Side-chain preferences of a minibinder against an SHSP domain

A cysteine, set in a β-strand among hydrophobic neighbours, marked the centre of the binding site on the target, an SHSP domain-containing protein from Pentapetalae. All structures and outcomes here were computed, so every statement about binding is a prediction from a modelled interface.

Target sequence: MGGQDSADNPGVRPAVVLTGTAKQGSYGPPIGLIDVGVSHSAYLFRVALPGIRNNQSNLKCGIQRDGRVHIQGVVPDELGLLKGSSTVYQMKLQQRSPPGPFTISFNLPGPVDPRLFSPIFQADGILEVVVMRHRTPSPPIDSVVPPL

Starting minibinder, 72 residues: EAAEMYWYNTPDGRRRMLRVLRRREGGRRRPLEVRVYELDPSDKRFVPLDYTEEEARELLRRLERFRRELLQ

Computed backbone of the complex, before any changes:
């Protein structure tokens, strides 16, 4: 398997030793893995966006009435550096998402009311959105969307 | 109709969100409503900021330009 490349001579140093499940992977979770859930009144979707939170890049999420969702952003280039609390480190192994622009597109199972949604960008780099299904009956549901 | 959300941070690290509601007119999606919000760190909710419509639309144009530059 290509993940253990002691036979690959150039540019790879054996100073970082991988064991267990780390030995089985080449990158961390890919950007854009999604979960979609359904209730009687709403859809919930979660999108894995590791490395995107708490940066200044312009993350965009668009939701259309027909249930199409488009997410666009940029993974920042760390330039081979990792910043700790008081020290900057040289990156010796990078398995997390490659830098650069990304897009994620998917359809929810049915139509939605784009006015009625509540996004949460969680600390673990997951974007969670609840959006009301089309034919949401009343203005009180509109008031339940986070007051953003 | 469509809704778009843009997340960004202020220079001092406060998390904000711009929300655009668009409606299709003449084959283009025109901004119907633009509002700006800031994350309240105490309860993790986005609270509306007192932007005028003109200020919010100007911010939208800046965010769209910034994104185009990042995505090229």
């Amino acid at each position: 398997m290509g993940g253990q490349d002691s036979a690959d001579n150039p540019g790879v140093r054996p100073a970082v030793v991988l064991t267990g499940t780390a030995k089985q992977g080449s990158y961390g979770p890919p950007i854009g893995l999604i979960d979609v859930g359904v209730s009687h009144s709403a859809y919930l979707f979660r999108v894995a966006l590791p490395g995107i939170r708490n940066n200044q890049s312009n993350l965009k999420c668009g939701i259309q009435r027909d249930g199409r969702v488009h997410i666009q952003g940029v993974v920042p280039d760390e330039l081979g550096l990792l910043k700790g609390s008081s020290t900057v480190y040289q990156m010796k192994l990078q398995q997390r998402s490659p830098p650069g622009p990304f897009t994620i597109s998917f359809n929810l199972p049915g139509p939605v009311d784009p006015r009625l949604f509540s996004p949460i960008f969680q600390a673990d780099g997951i974007l969670e959105v609840v959006v009301m299904r089309h034919r949401t009956p009343s203005p009180p549901i509109d008031s339940v969307v986070p007051p953003l | 109709e469509a809704a778009e959300m843009y997340w960004y941070n202020t220079p001092d690290g406060r998390r904000r969100m711009l929300r655009v509601l668009r409606r299709r007119e003449g084959g283009r999606r025109r901004p119907l409503e633009v509002r700006v919000y800031e994350l309240d760190p105490s309860d993790k909710r986005f609270v509306p900021l007192d932007y005028t419509e003109e200020e919010a639309r100007e911010l939208l144009r800046r965010l769209e330009r910034f994104r185009r530059e990042l995505l090229q």

In the starting model, the binder's first strand paired with the strand carrying this cysteine, binder Ala3, Met5 and Trp7 forming backbone hydrogen bonds with target Ile63, Cys61 and Leu59, respectively. Their side chains faced a nonpolar patch that included target Pro114, Phe117 and Pro119. On the strand's other face, binder Glu4 and Tyr6 met target Lys60, as did Arg67 from the binder's helix. Each variant was made from the running best and compared with it.

(1) The mutations E4G and R15K together were predicted to impair binding severely. Binder Glu4 had formed a salt bridge with target Lys60, and binder Arg15 a hydrogen bond to the backbone of target Phe121. The variant could not be placed reliably. Glycine removes the charge and tends to destabilise strands, a plausible cause, although neither mutation was tested alone.

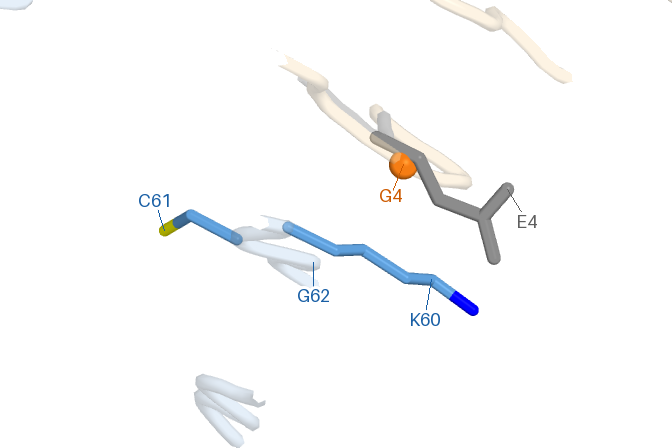
E4G laid onto the earlier pose near target Lys60, Cys61 and Gly62, with the old side chain gray, the new residue orange and target residues blue. The close-ups each come from a single predicted structure, whose polar contacts are dashed; the text goes by what most predictions agree on, which may be fewer bonds.

(2) With W7F, the modelled interface improved. Phenylalanine kept the backbone bond to target Leu59 and the packing against Leu59 and Pro119, while exchanging Cys61 and Leu127 for Phe121. Binder Phe46 also came to rest on target Pro119. The smaller ring probably fitted this hydrophobic patch more comfortably, and the variant became the running best.

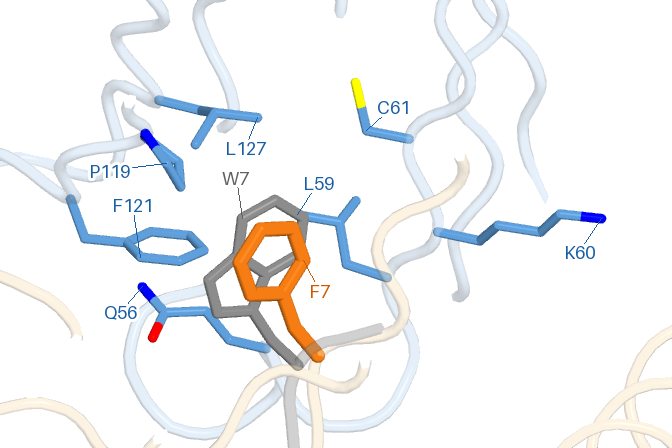
W7F among target Leu59, Cys61, Pro119, Phe121 and Leu127.

(3) The modelled interface deteriorated sharply when F7L was combined with Y8N. No dependable pose emerged. Binder Phe7 had lain against target Leu59, Pro119 and Phe121, whereas binder Tyr8 had only grazed target Gln56 and Ser57. Lost aromatic packing may have mattered, as may asparagine's poor suitability for a strand.

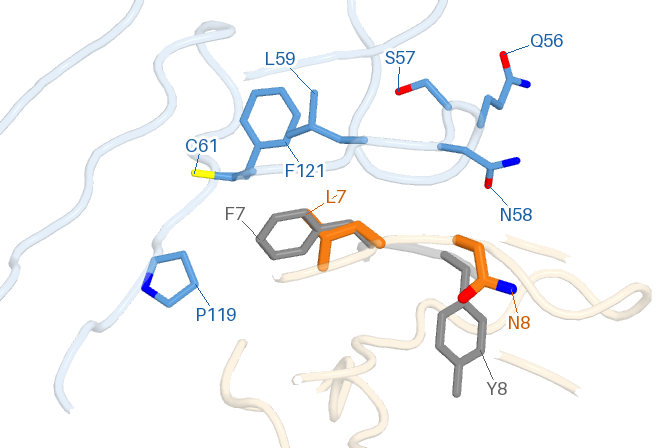
F7L and Y8N beside target Gln56, Ser57, Leu59, Pro119 and Phe121.

(4) Pairing Y6M with N9Y was predicted to impair binding. Binder Met6 leaned on target Lys60 as the tyrosine had, and binder Tyr9 packed against target Asn55, where asparagine had merely brushed Asn54. Binder Arg67 now lay near the like charge of target Lys60, but the contacts offered no clear explanation.

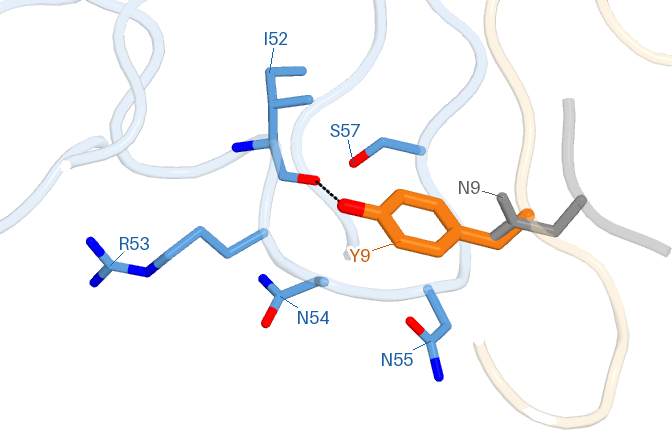
N9Y near target Arg53, Asn54 and Asn55.

(5) A2F left the modelled interface essentially unchanged. Both side chains rested on target Gln64. The binder's helix gained packing against target Asn58, while binder Glu1 lost its backbone bond to target Arg65. The ring seemed to be tolerated without benefit, and the running best kept alanine.

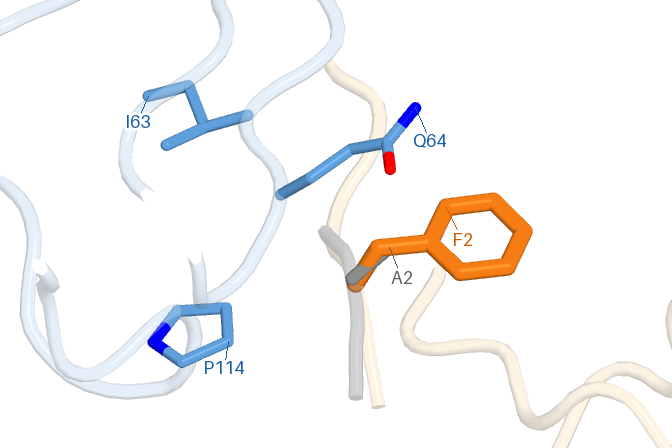
A2F beside target Ile63, Gln64 and Pro114.

(6) R15K with L21D made no appreciable difference to predicted binding. Binder Lys15 settled against target Asn54, which arginine had scarcely reached. Binder Asp21 gave up leucine's contact with target Arg115, but binder Arg19 packed there instead, perhaps compensating. Neither mutation was retained, though the result pointed tentatively to E4G as the liability in variant 1.

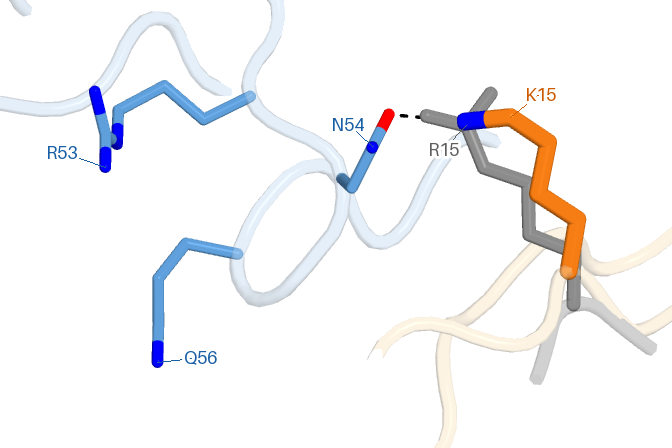
R15K near target Arg53, Asn54 and Gln56.

(7) Together, A3I and F7N were predicted to impair binding greatly. The model yielded no trustworthy placement. Binder Ala3 had fitted against target Pro114 and Phe117, where isoleucine may have been too bulky, and polar asparagine seemed a poor replacement for a ring lying among hydrophobic side chains. Either could have been responsible.

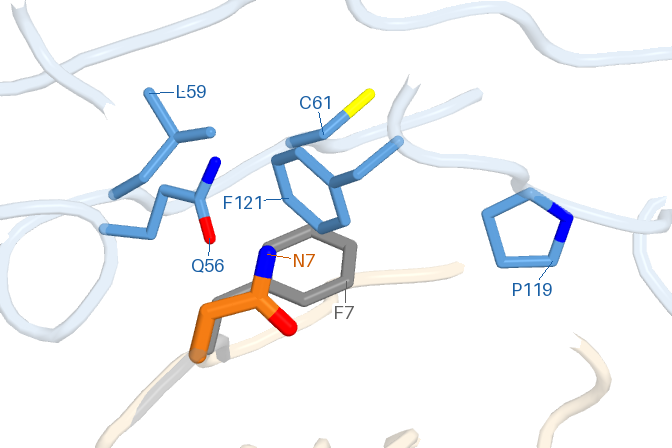
F7N laid onto the earlier pose, with target Leu59, Pro119 and Phe121.

(8) On introducing F7V alone, the modelled interface deteriorated. Valine preserved the backbone bond to target Leu59 and touched Phe121, but no longer packed against Leu59 or Pro119. Although hydrophobic and well suited to strands, it was apparently too short to span the patch.

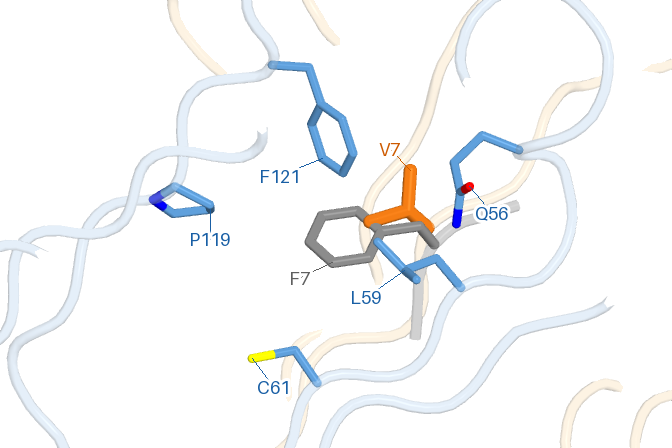
F7V among target Leu59, Cys61, Pro119 and Phe121.

(9) A3F was predicted to impair binding. The ring kept alanine's contacts with target Ile63, Pro114 and Phe117 and added Arg115, yet binder Phe7 lost its packing against target Pro119. Bulk at one end of the strand may thus have disturbed the fit further along.

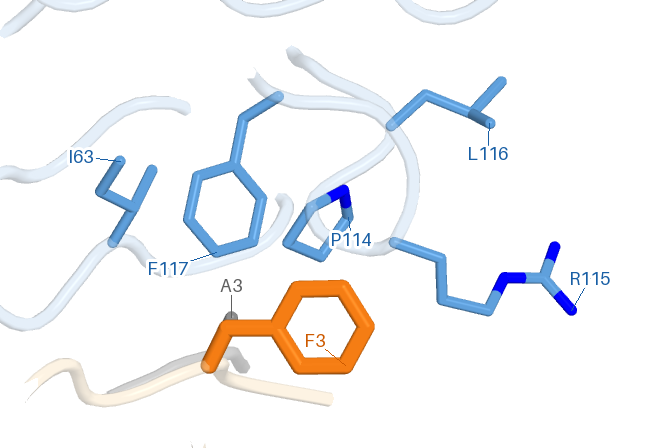
A3F beside target Ile63, Pro114, Arg115 and Phe117.

(10) With F7Y, the modelled interface deteriorated drastically. A single added hydroxyl left the binder without a credible pose. The nonpolar surroundings of target Leu59, Pro119 and Phe121 presumably offered it too little room, or no hydrogen-bonding partner to repay its removal from water.

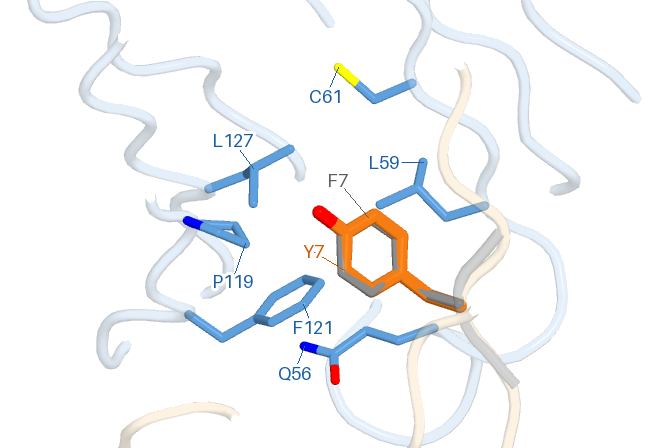
F7Y laid onto the earlier pose, with target Leu59, Pro119, Phe121 and Leu127.

(11) The combination of A3Y, E4W, M5V and R15Q was predicted to impair binding severely. Binder Tyr3 additionally reached target Arg115, and binder Trp4 spread over target Lys60, Cys61, Gly62 and His70 at the expense of the salt bridge, which binder Glu64 supplied instead. Binder Val5 lost methionine's reach to target Ile63 and Pro119, while binder Gln15 stayed peripheral. The added contacts evidently did not compensate, but no single mutation could be blamed.

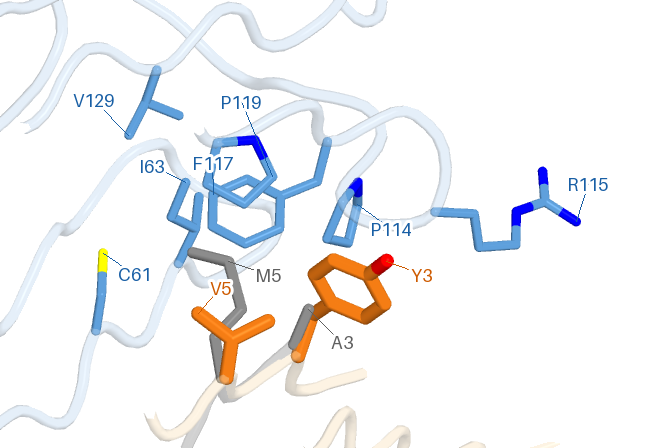
M5V and A3Y among target Cys61, Ile63, Pro114, Phe117 and Pro119.

(12) The modelled interface deteriorated in the variant carrying F7M, R15W, F46W and L71M. Binder Met7 held target Pro119 and reached Leu127, but stopped packing against Leu59 and Phe121. The binder's Trp15, Trp46 and Met71 respectively covered target Phe121, hydrogen-bonded to the Pro119 backbone and settled on Pro101. Losing the ring at position 7 may have outweighed these gains, though its effect was not isolated.

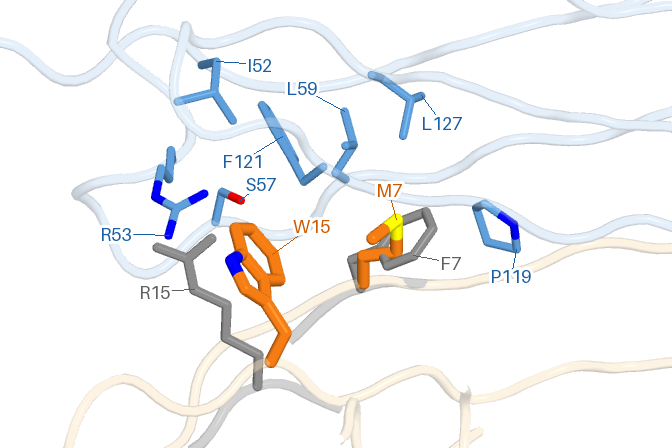
F7M and R15W near target Leu59, Pro119, Phe121 and Leu127.

(13) E1W and R67D were jointly predicted to impair binding. At binder position 1, a salt bridge with target Arg115 gave way to packing against Pro114 and Arg115. Binder Asp67 kept a hydrogen bond to target Gln72 but lost arginine's packing against Lys60 and Gln72, probably because it was much shorter.

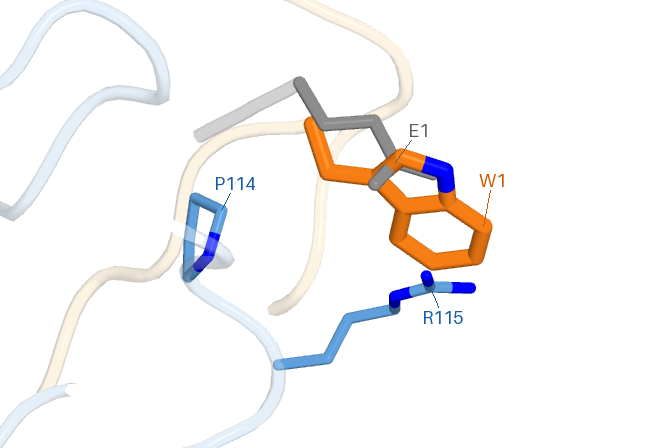
E1W beside target Pro114 and Arg115.

(14) When M5F accompanied K44R, the modelled interface deteriorated. Binder Phe5 met target Cys61, Ile63, Phe117 and Pro119 just as methionine had, and binder residue 44 remained at the fringe. However, binder Phe7 parted from target Phe121. The rigid new ring may have displaced its neighbour, although a contribution from K44R could not be excluded.

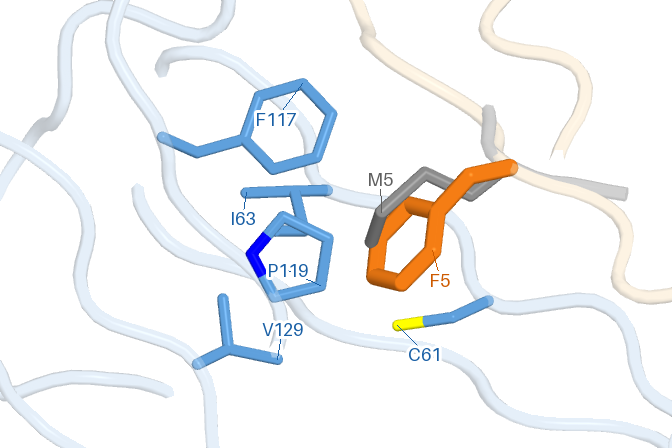
M5F among target Cys61, Ile63, Phe117 and Pro119.

(15) F46Y together with F66R was predicted to improve binding. Binder Tyr46 stayed on target Pro119 but left Phe121, and binder Arg66 skimmed target Asn58, where phenylalanine had made no lasting contact. These contacts did not explain the gain; more polar groups may simply have suited the rim. Both mutations entered the running best.

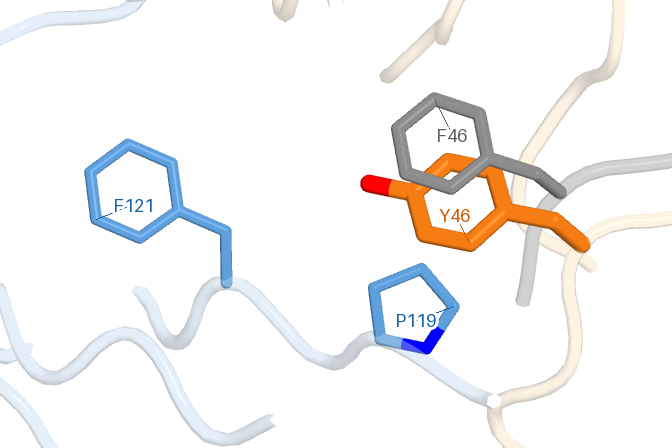
F46Y beside target Pro119 and Phe121.

(16) E1W by itself left predicted binding about level. Tryptophan kept the backbone bond to target Arg65 and traded a salt bridge with that residue for packing against Pro114. It was not carried forward. Its neutrality suggested that R67D had caused the decline in variant 13, albeit in a different background.

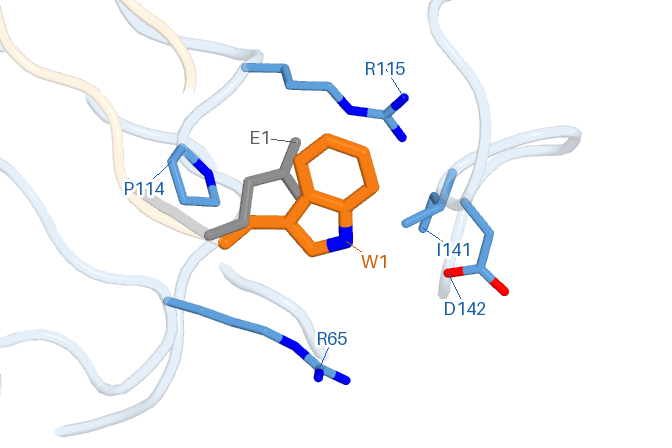
E1W near target Arg65, Pro114 and Arg115.

(17) With A2F, M5Y, N9E and D43G, the modelled interface improved. Binder Tyr5 gave up methionine's packing against target Cys61, Ile63 and Pro119, but kept Phe117 and the strand pairing, and gained a hydrogen bond to the Pro114 backbone. Binder Phe7 now reached target Phe117 rather than Leu127. The binder's Phe2 stayed on target Gln64, its Glu9 lay against target Asn54 and Asn55, and its Gly43 grazed target Ile120. A satisfied hydroxyl could explain the contrast with Phe5 in variant 14, but the credit belonged to the set, and all four mutations passed into the running best.

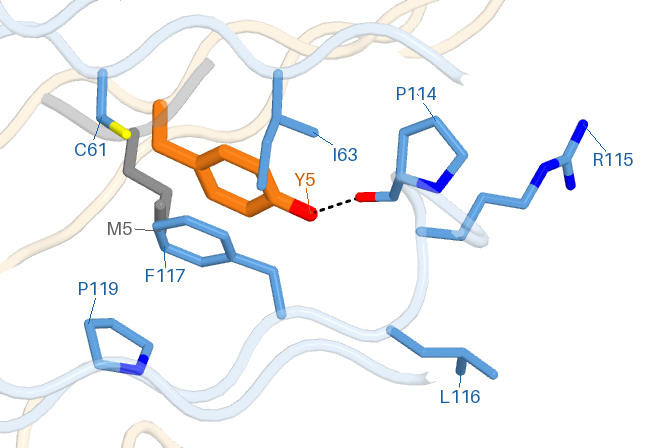
M5Y among target Cys61, Ile63, Pro114, Phe117 and Pro119.

(18) A3D was predicted to impair binding greatly. Aspartate retained the backbone bond to target Ile63 and the contact with Pro114, while binder Phe7 shifted from target Phe117 to Leu127. Placing a charge in a confined, nonpolar spot was the likely cost, and a new salt bridge between binder Glu9 and target Arg53 did not offset it.

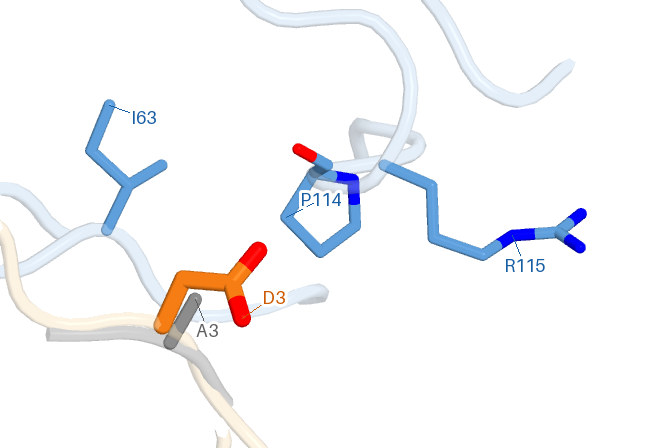
A3D beside target Ile63, Pro114 and Arg115.

(19) The modelled interface deteriorated with Y5V and F7L. Both residues maintained the strand pairing, but binder Val5 lost the hydrogen bond to target Pro114 while packing against Cys61, Phe117 and Pro119. Binder Leu7 packed only against target Pro119, relinquishing Leu59, Phe117 and Phe121. Either loss could have contributed.

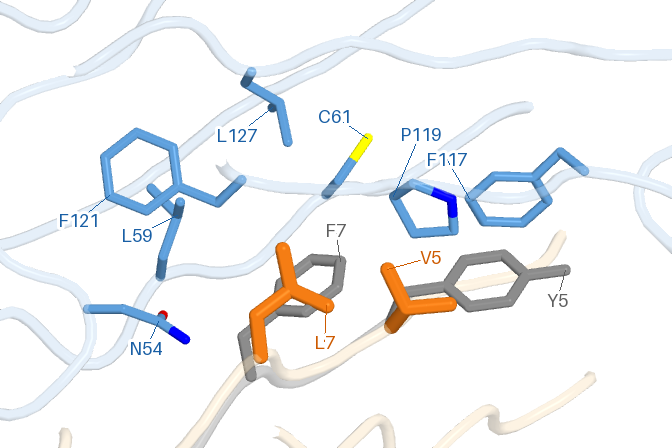
Y5V and F7L among target Leu59, Cys61, Phe117, Pro119 and Phe121.

The best design overall was variant 17, which carried A2F, M5Y, W7F, N9E, D43G, F46Y and F66R. Its interface was modelled with confidence, and it was predicted to bind far better than the starting design.

Final sequence: EFAEYYFYETPDGRRRMLRVLRRREGGRRRPLEVRVYELDPSGKRYVPLDYTEEEARELLRRLERRRRELLQ

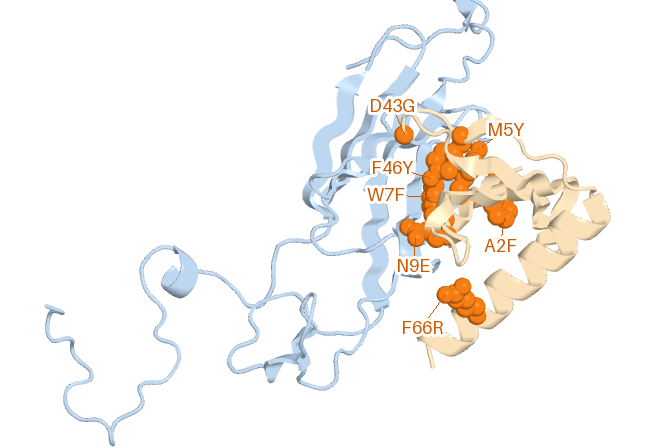
The whole final complex, with the target pale blue, the binder pale orange and side chains that differ from the start as orange spheres.

The predictions favoured a binder strand paired with target Ile63, Cys61 and Leu59 through binder positions 3, 5 and 7. Position 7 did best with phenylalanine, spanning target Leu59, Phe117, Pro119 and Phe121; tryptophan, valine and especially tyrosine fared worse. Position 3 favoured a small, uncharged alanine against target Pro114. Position 5 accommodated methionine or, in the best combination, a tyrosine reaching the target backbone. On less direct evidence, the predictions also favoured binder Glu4 opposite target Lys60, the long binder Arg67 reaching target Gln72, and the binder pair Tyr46 and Arg66, while binder positions 1 and 2 tolerated aromatic replacements. They argued against bulk or negative charge at position 3 and against smaller or polar side chains at position 7, and they showed that extra contacts alone did not ensure a better modelled interface.